User: What surface does this minibinder cover on its target, a DUF309 domain-containing protein from Nitrospira?

Target: MQANESPVTADWPRYSSRALPTYRFLPGLTPHPRRDPLGHSFAEPEPRPRPFEQHQWSNSADYLYAVDLYNFGYWWESHEVLEGLWHACGRTTTAGNYFQALIQFAAAHLKRALGNETAARNLARRGLLRLQNSPTSYMGLDTVTFANDVTVWMGDNSRPGVRIRLRPYGIGPSVNEAP

Starting binder: MSEIEELVERFAEIYREELPPEEAREAVELLRDMVASSGAESLEELFEIAEDVAYFLFPDSAEEIRERLERALRR

Co-folded model of the target and the binder:
């Protein structure tokens, strides 16, 4: 399965074995994945990810896939899984808050890719405010480092997307693929 | 104005009422782009797209916006 790639995704680690979609949804530019007959997920049900306990994040195929989607530029598709996780894990829990922040970063990246820098910065700012409520290390993510990287990204519209690097505890190291 | 364009404009007005002007413009822009990508032709399809826009861009406000969009569907 080939994926539509962002400029640097070919050298970033995959955390899930699930195939990426054949293209990434760019509203107005590509077919809607589910509603257009030419969409990559036409007639497929919306994601219904399983809830998981936060300490078992490295065993959640759905979470790992959502991260892969986000990292490889499938921001719309990532948000569908993250939204499902938000509901499944509880919308007002620490986990739900974290997933909601990730949705906002996905939306920010999508808006920048569509040429709307103002919306991108506003969405990223709201994601950062929400991420402050997460622990400094959460679900494999160093949230402090990620927040700093997003802040730099917001100030420079020429920067590549800010990707999630998972540091799995209990999943052997995979850092040999890190840039 | 086509029936689809009229429905899209009804949902766009709800965004303008529920969101600050800048955010409403971004919601309307995304709504129109998603409609263009989908070929949507029914009230239910347009409602689902408009709902998706709200949850994607403004999850904190999305349930209130969804309720308004659902009521507009019944016209």
């Amino acid at each position: 399965m080939q994926a539509n790639e962002s400029p640097v995704t070919a050298d970033w680690p995959r955390y899930s074995s699930r195939a990426l979609p054949t293209y990434r949804f760019l509203p107005g530019l590509t077919p809607h994945p589910r509603r257009d007959p030419l969409g990559h997920s036409f007639a497929e049900p919306e994601p219904r990810p399983r809830p998981f306990e936060q300490h078992q994040w490295s065993n959640s195929a759905d979470y790992l896939y959502a991260v892969d989607l986000y990292n490889f530029g499938y921001w719309w598709e990532s948000h569908e899984v993250l939204e499902g996780l938000w509901h499944a894990c509880g919308r007002t829990t620490t986990a739900g808050n974290y997933f909601q922040a990730l949705i906002q970063f996905a939306a920010a990246h999508l808006k920048r890719a569509l040429g709307n820098e103002t919306a991108a910065r506003n969405l990223a700012r709201r994601g950062l405010l929400r991420l402050q409520n997460s622990p400094t290390s959460y679900m494999g993510l160093d949230t402090v480092t990620f927040a700093n990287d997003v802040t730099v990204w917001m100030g420079d519209n020429s920067r590549p997307g800010v990707r999630i690097r998972l540091r799995p505890y209990g999943i052997g190291p995979s850092v040999n693929e890190a840039p | 104005m086509s029936e689809i364009e009229e429905l899209v404009e009804r949902f766009a007005e709800i965004y303008r009422e529920e969101l600050p002007p800048e955010e409403a413009r971004e919601a309307v822009e995304l709504l129109r782009d998603m409609v263009a990508s989908s070929g949507a032709e029914s009230l239910e399809e347009l409602f689902e797209i408009a709902e998706d826009v709200a949850y994607f861009l403004f999850p904190d406000s999305a349930e209130e916006i969804r309720e308004r969009l659902e009521r507009a569907l019944r016209r």

Reply: It covers a helical face bearing Trp76, His79 and Leu110, a loop from Phe25 to Arg35, and basic residues including Lys111 and Arg126. All structures and outcomes here are computed rather than measured.

User: Is the binder predicted to bind worse after mutating its glutamate 26 to aspartate and methionine 34 to phenylalanine?

Reply: Yes, far worse, so the start remains the incumbent. Met34 rests against the target's Phe25, Pro27 and Trp76, but the variant has no reliable placement to compare.

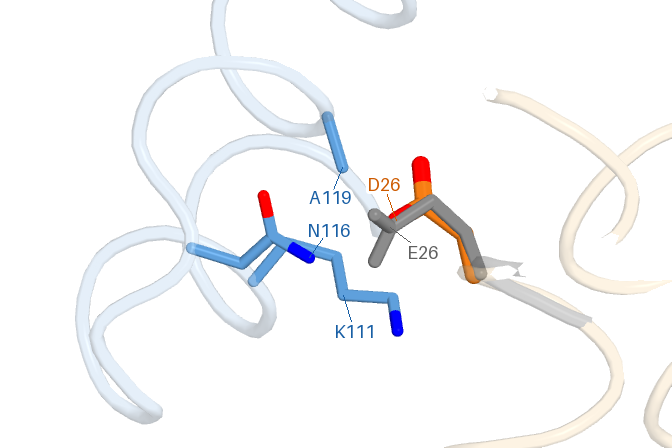
Glutamate 26 to aspartate, overlaid on the earlier pose, with the old side chain gray, the new orange, and target Lys111, Asn116 and Ala119 blue. In every panel, a dashed line is a polar contact in that particular model; the description keeps to bonds found in a majority of the models.

User: Does glutamate 26 to aspartate alone make the binder stickier?

Reply: Yes, it is predicted stickier and becomes the incumbent. Contacts with target Lys111, Asn116 and Ala119 persist, leaving the gain unexplained. The previous loss now points to Phe34, perhaps too bulky.

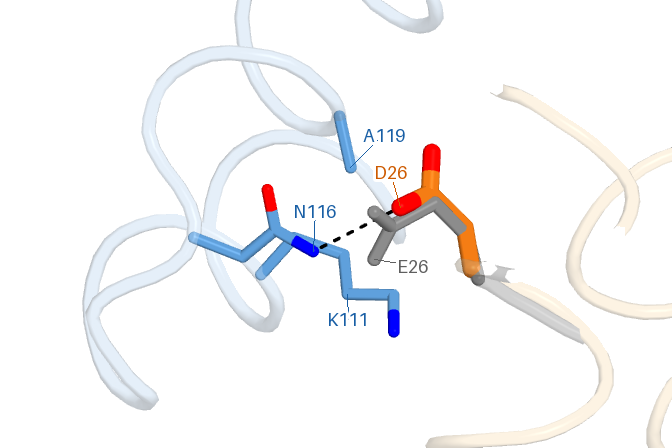
Glutamate 26 to aspartate beside target Lys111, Asn116 and Ala119.

User: Is the design with glutamate 23 to aspartate and leucine 30 to methionine worse at binding?

Reply: No, it is predicted better, and both mutations stay. Asp23 keeps the salt bridge to target Arg126, while residue 30 shifts from target Pro27 to Trp76. Flexible methionine may suit that ring, though neither mutation is isolated.

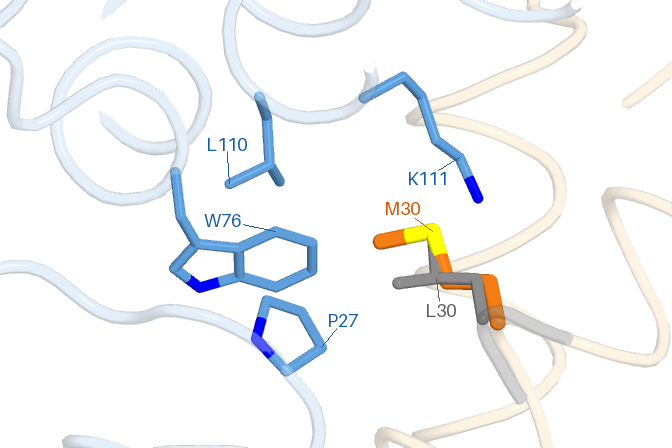
Leucine 30 to methionine near target Pro27 and Trp76.

User: Is complex formation favoured or disfavoured by serine 38 to methionine with leucine 57 to isoleucine?

Reply: Strongly disfavoured, in the prediction. The binder sits differently: residue 38 leaves target His32 and Arg35 for Ala107 and Leu123, while residue 57 leaves target Lys111 and Leu123 for Arg35.

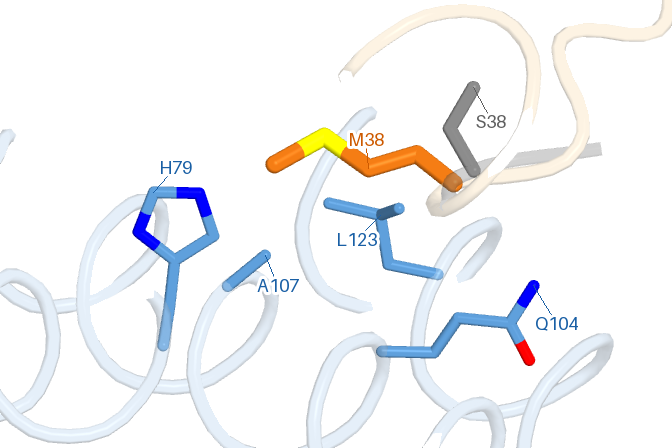
Serine 38 to methionine near target Ala107 and Leu123, with the old binder overlaid on the new pose.

User: Is binding worse after glutamate 48 to arginine and leucine 57 to glycine?

Reply: Yes, predicted binding is far worse. Arg48 forfeits the salt bridge to target Arg35, and Gly57 has no side chain to lay against target Lys111 and Leu123. Either loss could matter.

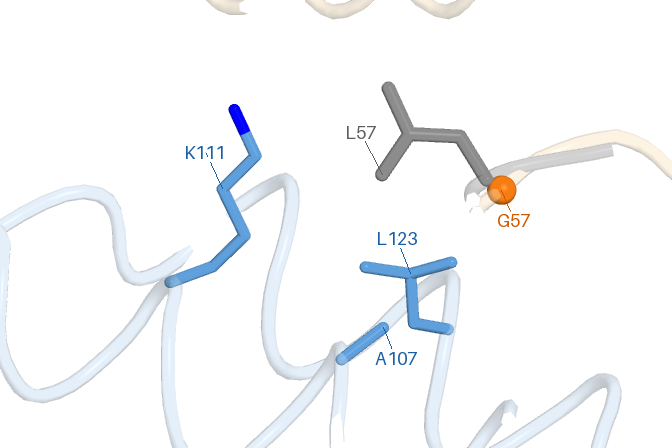
Leucine 57 to glycine near target Lys111 and Leu123.

User: Do aspartate 26 to glutamate and proline 59 to phenylalanine make it stickier?

Reply: No, it is predicted less sticky. Glu26 gains a salt bridge to target Lys111, and Phe59 reaches target Trp86 and Ile103, so contacts don't explain it. Undoing the earlier aspartate mutation may contribute.

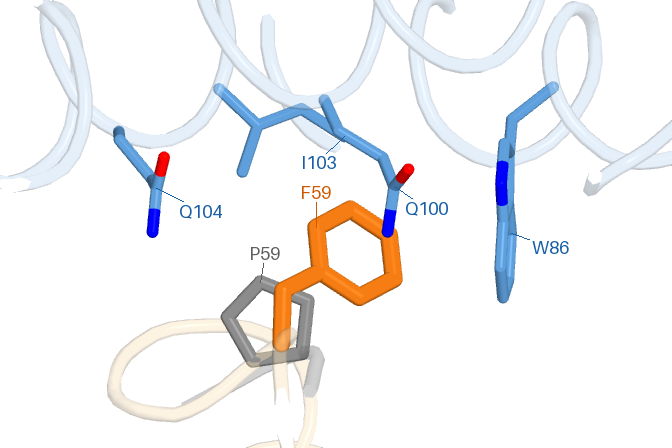
Proline 59 to phenylalanine near target Trp86, Gln100 and Ile103.

User: Is the design with methionine 30 to phenylalanine and phenylalanine 56 to methionine worse than the incumbent?

Reply: Yes, its computed binding is worse. Phe30 adds target Pro27, Leu110 and Lys111, while Met56 keeps target Trp76, His79 and Ala107 but loses Leu110. The ring may serve better at 56.

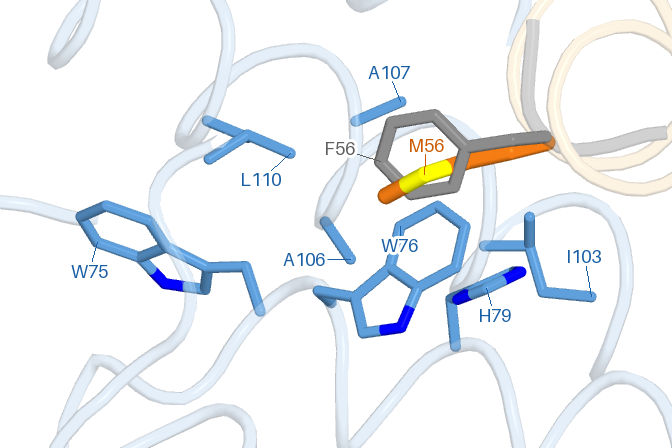
Phenylalanine 56 to methionine among target Trp76, His79, Ala107 and Leu110.

User: Do valine 53 to alanine and proline 59 to phenylalanine favour or disfavour the complex?

Reply: They are predicted to disfavour it heavily, leaving no dependable pose. Pro59 lies against target Gln100 and Gln104 in the incumbent. Val53 has no consistent target contact, so it may support the binder's fold.

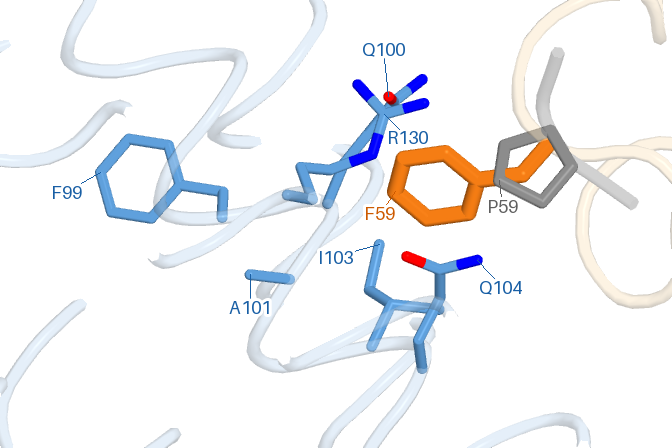
Proline 59 to phenylalanine, overlaid on the earlier pose, near target Gln100 and Gln104.

User: Is it a worse binder after aspartate 23 to glutamate and leucine 57 to methionine?

Reply: No, predicted binding is about the same, so the incumbent stays. Either acid pairs with target Arg126, and Met57 loses target Lys111 but preserves hydrophobic contact with Leu123.

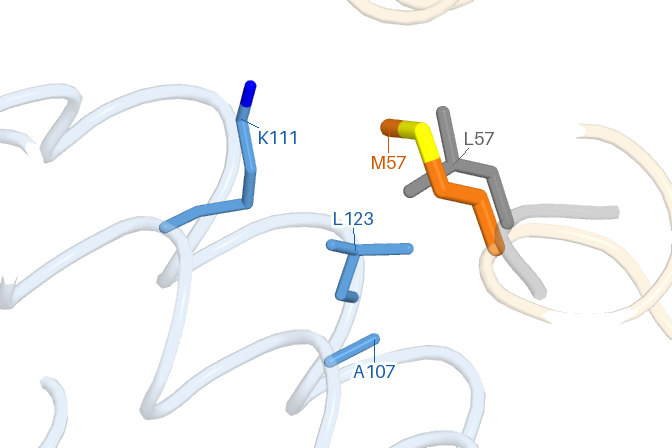
Leucine 57 to methionine near target Lys111 and Leu123.

User: Does serine 37 to glutamate make it stickier?

Reply: No, far less sticky, as modelled. Ser37 hydrogen-bonds to the target backbone at Gly28, Thr30 and His32, whereas Glu37 keeps only the Gly28 bond. Glutamate is probably too long to nestle into this loop.

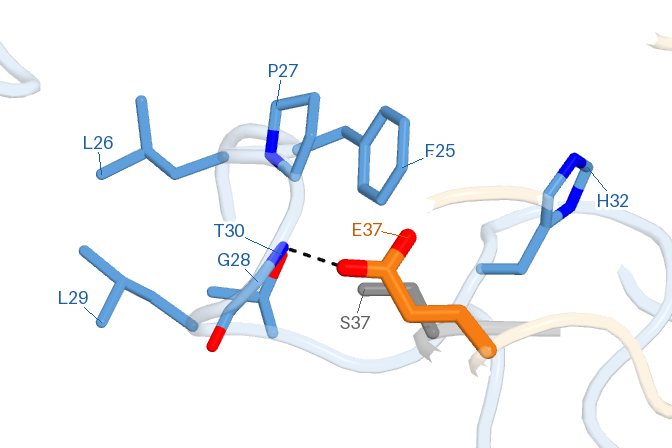
Serine 37 to glutamate beside target Gly28, Thr30 and His32.

User: Is the methionine 30 to isoleucine design worse at binding?

Reply: Yes, it is predicted far worse, with its placement uncertain. Met30 touches target Trp76; isoleucine, branched near the backbone, may fit that space poorly.

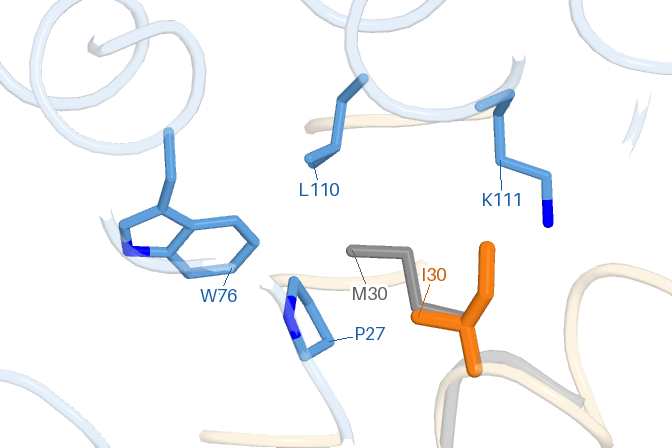
Methionine 30 to isoleucine near target Pro27 and Trp76.

User: Is the complex favoured or disfavoured by aspartate 26 to glycine with leucine 57 to arginine?

Reply: Greatly disfavoured in the prediction, and no trustworthy pose emerges. Glycine may loosen the helix and lose Asp26's hydrogen bond to target Asn116, while arginine would put positive charge beside target Lys111.

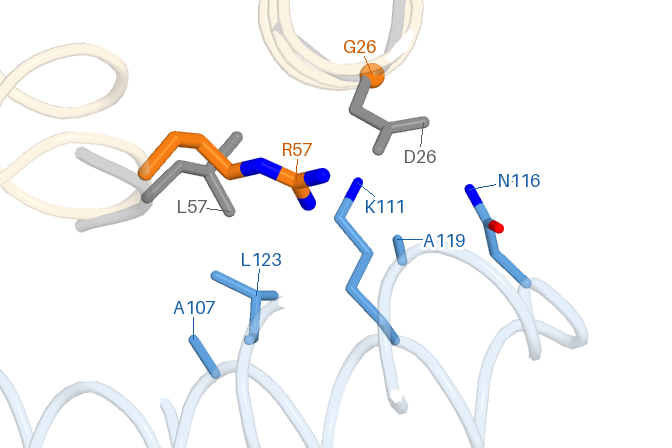
Leucine 57 to arginine and aspartate 26 to glycine, overlaid on the earlier pose, near target Lys111, Asn116 and Leu123.

User: Does it bind worse after alanine 36 to lysine and glutamate 63 to aspartate?

Reply: No, it is predicted to bind better and becomes the incumbent. Lys36 grazes target Gly28, where alanine made no lasting contact, and Asp63 retains the salt bridge to target Arg91. These small differences don't explain the gain.

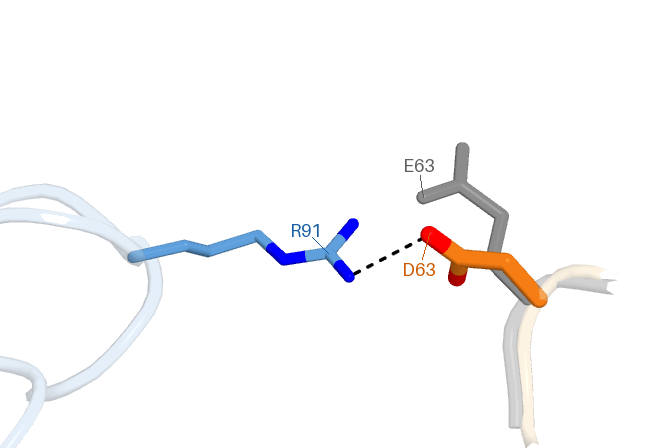
Glutamate 63 to aspartate beside target Arg91.

User: Do methionine 30 to leucine and serine 37 to glutamate make it stickier?

Reply: No, it is expected to be much less sticky. Leu30 trades target Trp76 for Pro27, and Glu37 loses serine's hydrogen bonds to the target loop, consistent with its poor showing alone.

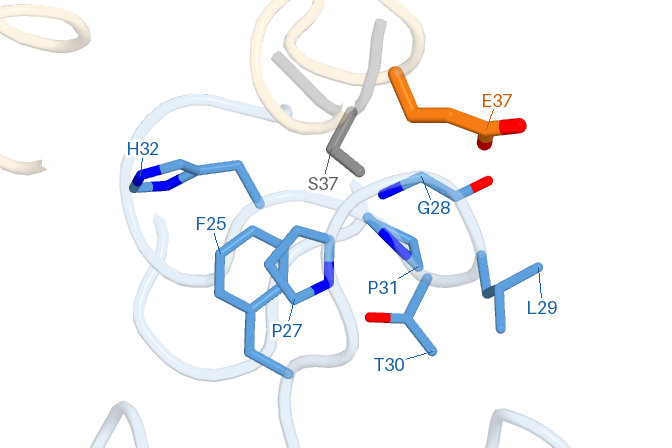
Serine 37 to glutamate near target Phe25, Gly28 and His32.

User: Is the aspartate 26 to asparagine design worse than the incumbent?

Reply: No, it is predicted roughly equivalent, and Asp26 stays. The hydrogen bond moves from target Asn116 to Lys111, and Asn26 touches target Ala119, suggesting that negative charge is dispensable here.

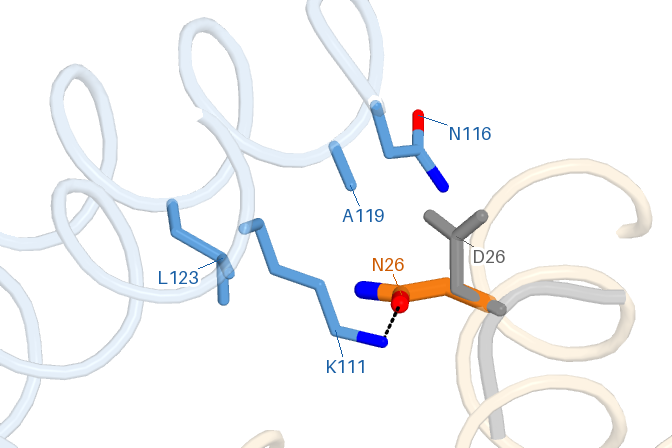
Aspartate 26 to asparagine near target Lys111, Asn116 and Ala119.

User: Is complex formation favoured or disfavoured by lysine 36 to glutamine with proline 59 to glutamate?

Reply: Sharply disfavoured, as computed, with no convincing pose. Lys36 only brushes the target, while Pro59 rests on target Gln100 and may shape the start of its own helix. Losing proline is a plausible but unproven cause.

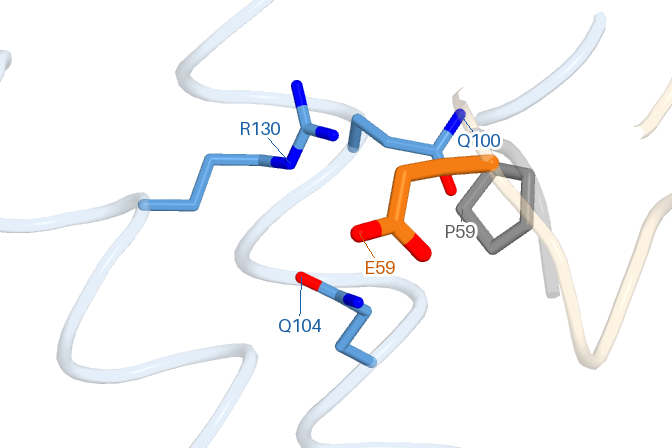
Proline 59 to glutamate, overlaid on the earlier pose, near target Gln100, Gln104 and Arg130.

User: Which design is best overall?

Reply: The one combining glutamates 23, 26 and 63 to aspartate, leucine 30 to methionine and alanine 36 to lysine. It is predicted to bind far better than the start, with a confidently modelled interface.

Its sequence: MSEIEELVERFAEIYREELPPEDARDAVEMLRDMVKSSGAESLEELFEIAEDVAYFLFPDSADEIRERLERALRR

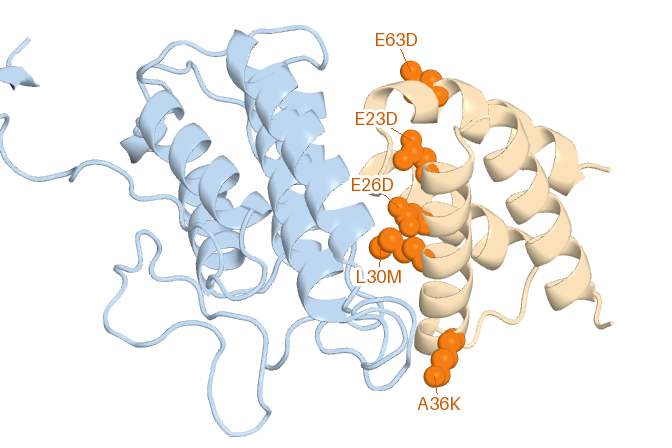
The final complex, with the target pale blue, the binder pale orange and mutated side chains as orange spheres.

User: What does this target want from a binder?

Reply: The predictions favour a hydrophobic centre, with binder Met30, Met34 and Phe56 around target Trp76, and leucine or methionine at 57 against target Leu123. They favour small, hydrogen-bonding Ser37 in the target's loop, and aspartate or asparagine at binder position 26. Around the edge, binder acids meet target arginines: 23 with Arg126, 48 and 52 with Arg35, 60 with Arg130, and 63 with Arg91.

In the binder, they disfavour Glu37, Ile30 and probably Phe34. Replacing Ser38, Glu48, Val53, Phe56 or Pro59, or putting glycine, arginine or isoleucine at 57, also looks risky, though that evidence comes only from paired mutations.